Side-chain preferences of a nanobody designed against D-ribose pyranase

This site on D-ribose pyranase from Pseudomonadota poses a mixed chemical problem. Its helices, strands and loops place aspartates and other polar groups alongside leucines and alanines, so a binder must cover nonpolar surface while compensating polar groups for the water they lose.

Target sequence: MKKTLLLNSALSRIVAEAGHGDLICVADTGLPIPAGPERIDLSVSPSLPSTLQLLNALSSELCVESITYAHELDLDSGQQTRLLSAISQGWSHALAADADTLPHEQFKQLTRQCKAIIRTGDFTPYYNVILRCGVPF

Starting nanobody: QVKLQESGGGLVQPGESLTLSCAVSVRSISFYKMGWYRQAPGKQREMVASIYTSGFTFYLDSVKGRFTVSRDNTKNTVKLQMNSLKPEDTAIYYCNAKKSSDYGTDTYWGQGTQVTVSS

The predicted pose of the binder on its target:
């Protein structure tokens, strides 16, 4: 039985497979998921799981060197703060490379390059983050 | 055009404090992520501190607890309070402003201010 917060078998596989520079998206319920990336649909019901719960679980096993999110989230200071706090708590160095923002339409284009897109139950608009995988060394 | 003007640099002894200030020529900095970077001779420029539009702050590990970034959106200024300065903090310090655009992020830099901590 797994000892860390990351229990999910599909996520555990993606973390084990992830290489330096690979992109993984944690997406709200509504984000369109293109063909190409592996779709991992973990949505159960509203807020279950939330984006922040997923980030916390991933931070127990995944190396992340930087993040990207849609600039529309900058207009919601409360949600921006919650996202950045979760990233800082899970990957304190990831914000040193500057969290990049993109307009939501360009964010959606970037998701086409992801190894995987994890769909959550989060209803918060624009509450999507692309994690750029790092190395432990 | 967005212009950033740093001030407050100088020569100090180890353990002393400095306050850097950045004046930004815009209608309001409330839509900008503001930050301070530094570059020592022969080294790459590194982020020292940033302050997001929400007021969320991030610090380089080696300055955490010693440096404090703040913003005043009404005066369009950003400050870096640098306490307990060490010779390792010697660098040119740059103010940085970032704003999202249709094609990514627009980035603006000041000309820099020298901070020297005597050895």
């Amino acid at each position: 039985m797994k000892k860390t917060l990351l229990l999910n078998s599909a996520l555990s596989r993606i973390v084990a497979e992830a290489g330096h520079g690979d992109l993984i998206c944690v997406a709200d319920t509504g984000l369109p998921i293109p063909a190409g990336p592996e779709r991992i649909d973990l949505s159960v019901s509203p807020s279950l799981p939330s984006t922040l719960q997923l980030l916390n679980a991933l931070s127990s096993e995944l190396c992340v060197e930087s993040i990207t999110y849609a600039h529309e989230l900058d207009l919601d200071s409360g949600q921006q703060t919650r996202l950045l706090s979760a990233i800082s708590q899970g990957w304190s160095h990831a914000l040193a490379a500057d969290a990049d923002t993109l307009p939501h339409e360009q964010f959606k284009q970037l998701t086409r390059q992801c190894k995987a897109i994890i769909r959550t139950g989060d209803f918060t608009p624009y509450y999507n983050v692309i994690l750029r995988c790092g190395v432990p060394f | 055009q967005v212009k950033l003007q740093e001030s407050g640099g100088g020569l100090v002894q180890p353990g002393e404090s400095l306050t850097l200030s950045c004046a930004v020529s815009v209608r309001s900095i409330s839509f900008y992520k503001m930050g301070w970077y530094r570059q020592a001779p022969g080294k790459q420029r590194e982020m020292v501190a940033s302050i997001y539009t929400s007021g969320f702050t991030f610090y380089l590990d080696s300055v955490k607890g010693r440096f404090t970034v703040s913003r005043d959106n009404t005066k369009n200024t950003v400050k870096l309070q640098m306490n307990s300065l060490k010779p390792e903090d010697t660098a040119i310090y740059y103010c940085n402003a970032k704003k999202s655009s249709d094609y990514g992020t627009d980035t603006y830099w000041g000309q820099g201010t020298q901070v020297t901590v005597s050895s």

All structures and outcomes here come from computational prediction, and none is measured. Numbering is sequential along each chain and follows no antibody scheme. Residues belong to the nanobody unless marked as the target's.

Variant 1. Tyr32Arg/Lys33Arg alters CDR1 of the starting design, where Tyr32 has no stable partner and Lys33 forms a salt bridge with target Asp98, a loop residue. The variant comes out ahead in the prediction and becomes the current lead. Arg32 pairs with target Asp74, hydrogen-bonds to target Tyr69 and the backbone of target Ala99, and rests against target Thr101. Arg33 keeps the salt bridge and adds packing. The long reach of arginine into an acidic patch probably helps, though neither mutation is tested alone.

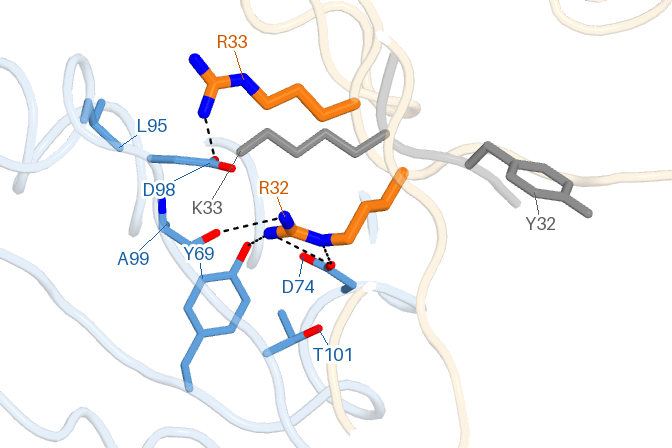
Tyr32Arg/Lys33Arg, with old side chains in gray, new ones in orange and target residues, including Tyr69, Asp74 and Asp98, in blue. The close-ups each come from a single predicted structure, whose polar contacts are dashed; some don't hold up in repeat predictions, and the text doesn't count them.

Variant 2. Arg33Tyr/Tyr52Asp replaces the arginine paired with target Asp98 and a CDR2 ring lying against helical target residues Gln80 and Leu84. It falls far behind the current lead in the prediction. No reliable binding mode emerges, but removing a cation and adding a carboxylate plausibly suits this acidic surface poorly.

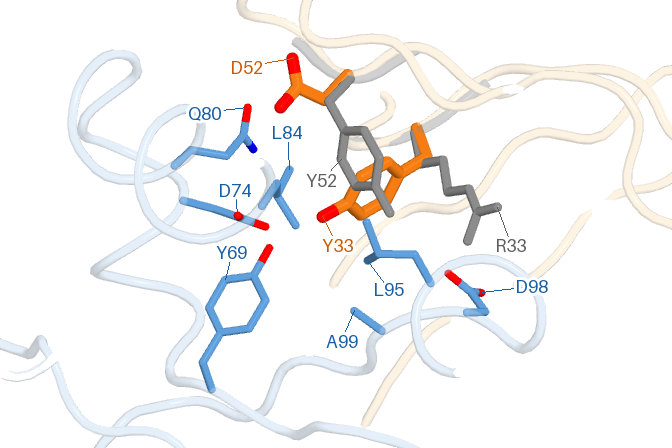
Arg33Tyr/Tyr52Asp laid onto the earlier design's pose, with target Gln80, Leu84 and Asp98.

Variant 3. Lys98Ser/Tyr103Thr changes CDR3, where Lys98 forms a salt bridge with target Asp98 and Tyr103 only grazes target Leu102 and Gln106. Binding is predicted to be much weaker. Ser98 makes no lasting contact, Thr103 only brushes target Leu102, and Arg33 also loses its salt bridge. Lost charge pairing at target Asp98 is the likely cause.

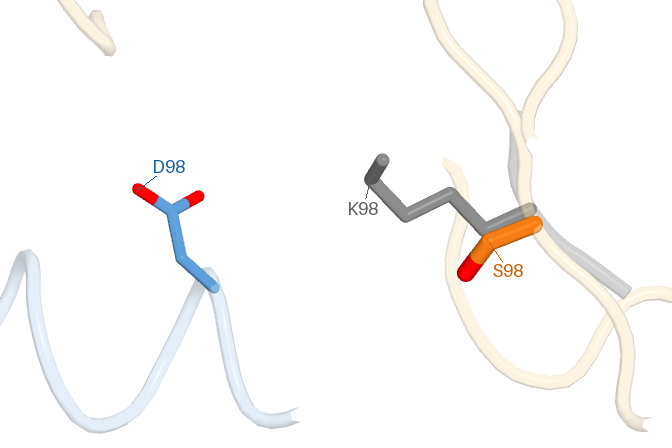
Nanobody mutation Lys98Ser, shown with target Asp98.

Variant 4. Arg32Ile/Phe56Thr exchanges the arginine paired with target Asp74 and the CDR2 ring covering target Leu84 and Ser85. The combination underperforms in silico. The nanobody shifts, Ile32 finds no steady partner, and Thr56 hydrogen-bonds to target Thr81. That bond apparently cannot repay the lost polar network and aromatic packing.

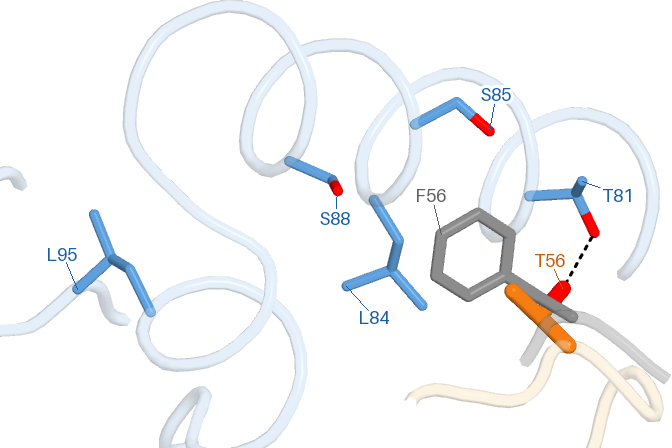
Phe56Thr, shown with target Thr81, Leu84 and Ser85.

Variant 5. Arg32Tyr/Thr53Ser restores the starting residue in place of the arginine bonded to target Tyr69, Asp74 and Ala99, and trims a CDR2 threonine that hydrogen-bonds to target Gln80. The change is computed to be unfavorable. Ser53 keeps its bond, whereas Tyr32 is disengaged and the Arg33 salt bridge disappears, which points to position 32 as the likelier cause.

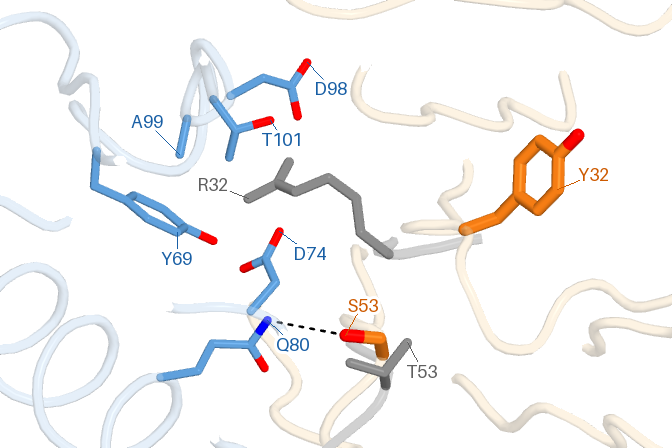
Arg32Tyr/Thr53Ser, shown with target Tyr69, Asp74, Gln80 and Asp98.

Variant 6. Ser54Thr/Phe58Tyr adds a methyl and a hydroxyl to CDR2. Ser54 touches target Ser77 and hydrogen-bonds to target Gln80 and Thr81, while Phe58 lies across target Ser88, Ser92, Leu95 and Ala96. The variant is predicted to bind far more weakly. Its placement is too uncertain to assign contacts, but one or both positions may lack room for the added group.

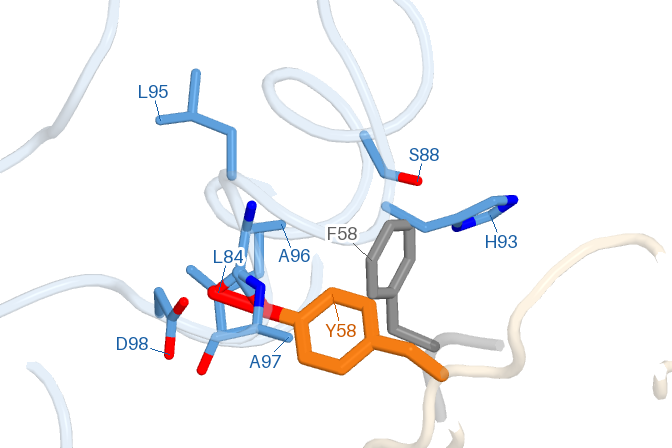
Phe58Tyr, shown with target Ser88, Leu95 and Ala96.

Variant 7. Phe56Leu/Gly104Ser replaces the ring on target Leu84 and Ser85 and a CDR3 glycine that skims target Asp100, Thr101 and Leu102. In silico, it underperforms by a wide margin. Leu56 meets target Thr81 and Leu84 in a shifted pose, Ser104 has no stable contact, and Thr53 loses its bond to target Gln80. Altered helix packing or reduced loop flexibility could be responsible.

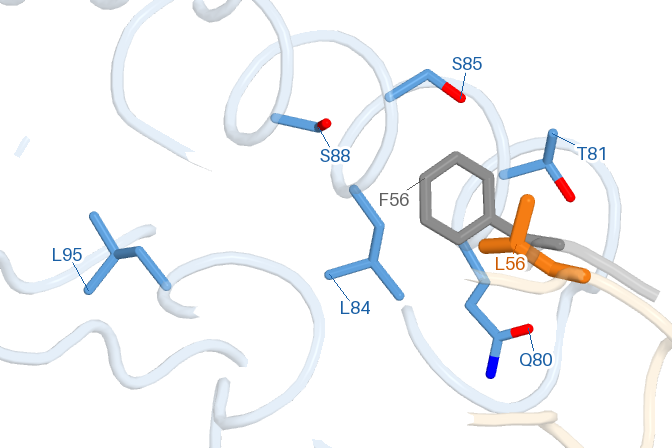
Phe56Leu, shown with target Thr81, Leu84 and Ser85.

Variant 8. Arg32Leu/Phe56His puts a nonpolar residue where arginine pairs with target Asp74, and a polar ring where phenylalanine covers target Leu84 and Ser85. The result is computed to be strongly unfavorable. No well-defined complex is obtained, so a polarity mismatch at either position remains an inference.

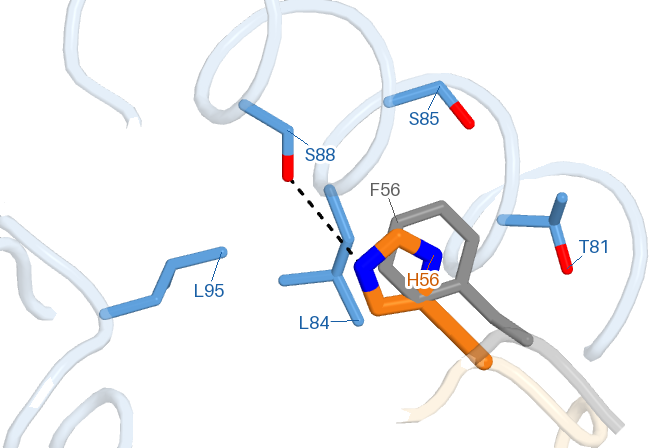
Phe56His, shown with target Leu84, Ser85 and Leu95.

Variant 9. Phe56Trp/Tyr103Asp enlarges the ring on target Leu84 and Ser85 and places an acid where tyrosine lightly touches target Leu102 and Gln106. The prediction puts this variant far behind and leaves its orientation unresolved. Tryptophan may crowd the helix, or the acidic site may repel the aspartate.

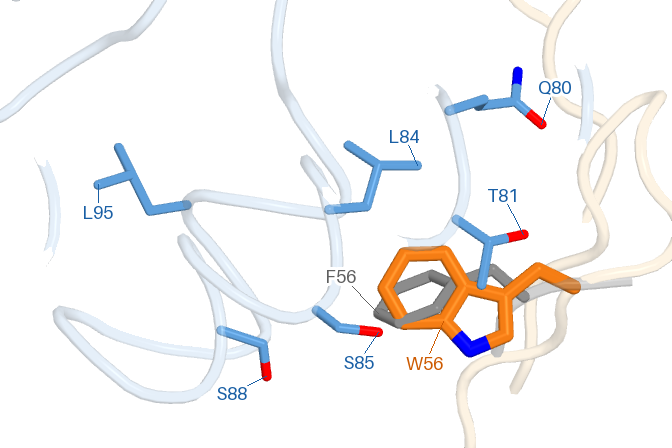
Phe56Trp, shown with target Leu84, Ser85 and Ser88.

Variant 10. Arg33Lys/Phe58Ile reverts a partner of target Asp98 to lysine and replaces the ring spanning target Ser88, Ser92, Leu95 and Ala96. Predicted binding is weaker. Lys33 retains the salt bridge, but Ile58 reaches only target Leu95, and hydrogen bonds to target Tyr69 and Gln80 are lost elsewhere. Reduced packing at both mutated positions may contribute.

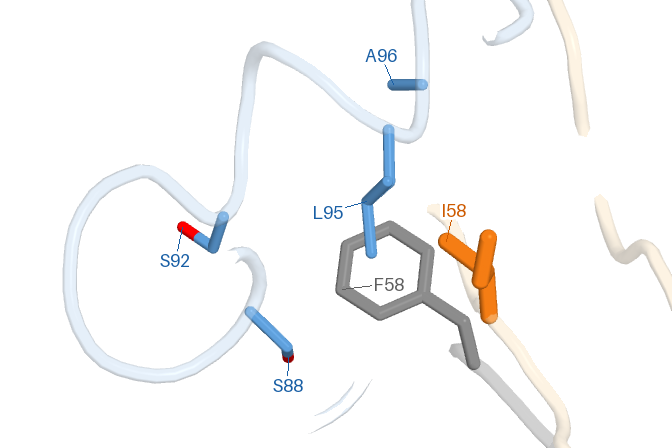
Phe58Ile, shown with target Ser88, Ser92, Leu95 and Ala96.

Variant 11. Ser28Asp/Ser100Tyr changes a CDR1 serine with no regular partner and a CDR3 serine that hydrogen-bonds to target His71 and Thr101. The variant is predicted to bind much more tightly and becomes the current lead. Tyr100 lies against helical target residues His71, Asp74 and Leu75 and hydrogen-bonds to that aspartate, while Arg32 gains a salt bridge with target Asp98. Because Asp28 stays unengaged, the tyrosine's broader coverage is the likelier explanation, although its effect is not isolated.

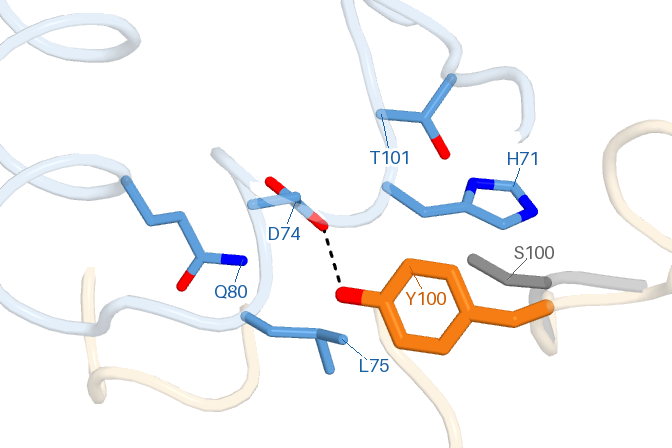
Ser100Tyr, shown with target His71, Asp74 and Leu75.

Variant 12. Thr53Ser/Asp102Glu shrinks the threonine bonded to target Gln80 and lengthens a CDR3 residue whose backbone bonds to target Gln106. It comes out about level in the prediction, and the current lead is retained. Ser53 preserves its hydrogen bond, while Glu102 makes only glancing contact with target Pro103 and Gln106. Neither the threonine methyl nor that backbone bond appears essential.

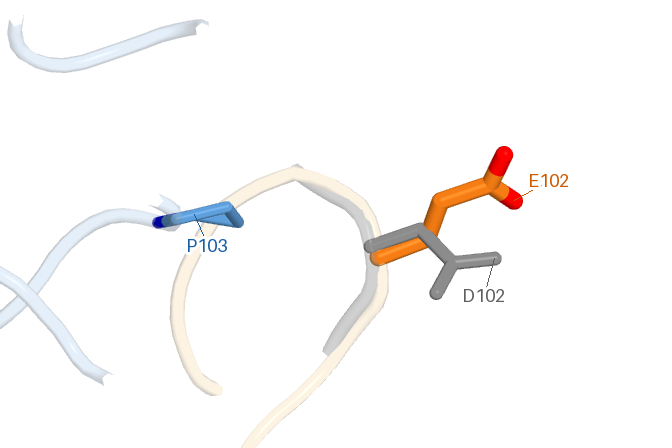
Asp102Glu, shown with target Pro103.

Variant 13. Arg32Glu/Arg33His replaces the CDR1 arginines, which between them pair with target Asp74 and Asp98. It underperforms severely in silico and yields no trustworthy pose. Glutamate is probably repelled by these aspartates, and histidine, mostly uncharged at neutral pH, would be a poor substitute in a salt bridge.

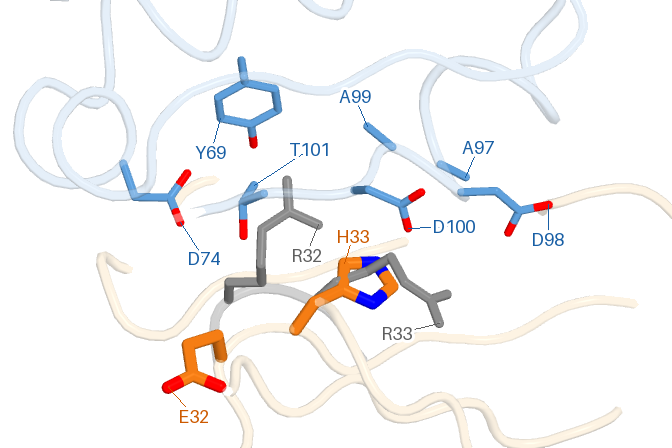
Arg32Glu/Arg33His, shown with target Asp74, Asp98 and Asp100.

Variant 14. Arg33His/Lys98Asp changes cations that converge on target Asp98, the lysine also pairing with target Asp100. These mutations are computed to be highly unfavorable. New contacts cannot be read reliably, but attraction to the target's aspartates has presumably turned into repulsion.

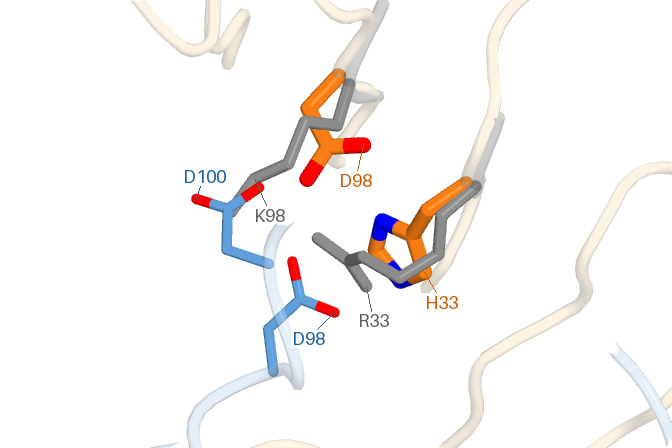
Arg33His/Lys98Asp laid onto the earlier design's pose, with target Asp98 and Asp100.

Variant 15. Tyr52His/Tyr100Arg replaces the tyrosine that covers target Gln80 and Leu84 and bonds to target Asp98, along with the one on target His71, Asp74 and Leu75. The variant comes out far behind in the prediction, with no dependable geometry. Positive charge near target Asp74 seems insufficient to replace the fit of the tyrosines, whose separate contributions are unknown.

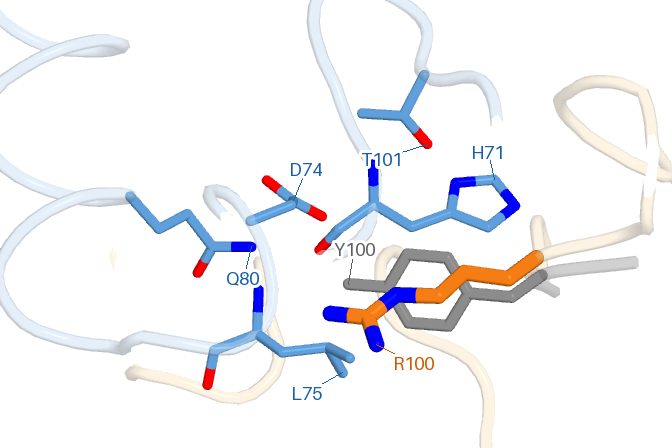
Tyr100Arg laid onto the earlier design's pose, with target His71, Asp74 and Leu75.

The best design overall is variant 11, which carries Ser28Asp/Tyr32Arg/Lys33Arg/Ser100Tyr. Its interface is modelled with confidence, and it is predicted to bind far more tightly than the starting nanobody.

Final sequence: QVKLQESGGGLVQPGESLTLSCAVSVRDISFRRMGWYRQAPGKQREMVASIYTSGFTFYLDSVKGRFTVSRDNTKNTVKLQMNSLKPEDTAIYYCNAKKYSDYGTDTYWGQGTQVTVSS

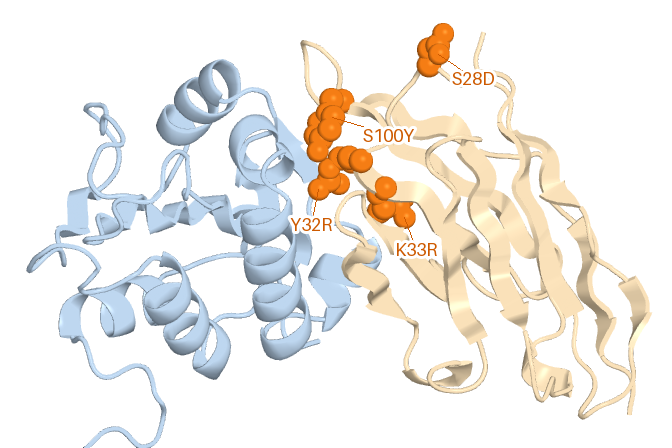
The final complex, with the target in pale blue, the nanobody in pale orange and side chains that differ from the start as orange spheres.

Since all mutations come in pairs, preferences at single positions are inferred. The predictions favor long cations facing the target's Asp74, Asp98 and Asp100, supplied by the nanobody's Arg32, Arg33 and Lys98. They also favor aromatic rings against the helices: Tyr100 by target His71 and Leu75, Tyr52 and Phe56 around target Leu84, and Phe58 over target Leu95 and Ala96. Small hydroxyl-bearing residues suit target Gln80 and Thr81, with serine at nanobody position 54 and either threonine or serine at 53. The predictions argue against neutralizing or reversing the positive charges, and against changing the size or polarity of those rings, even by substitutions that look conservative.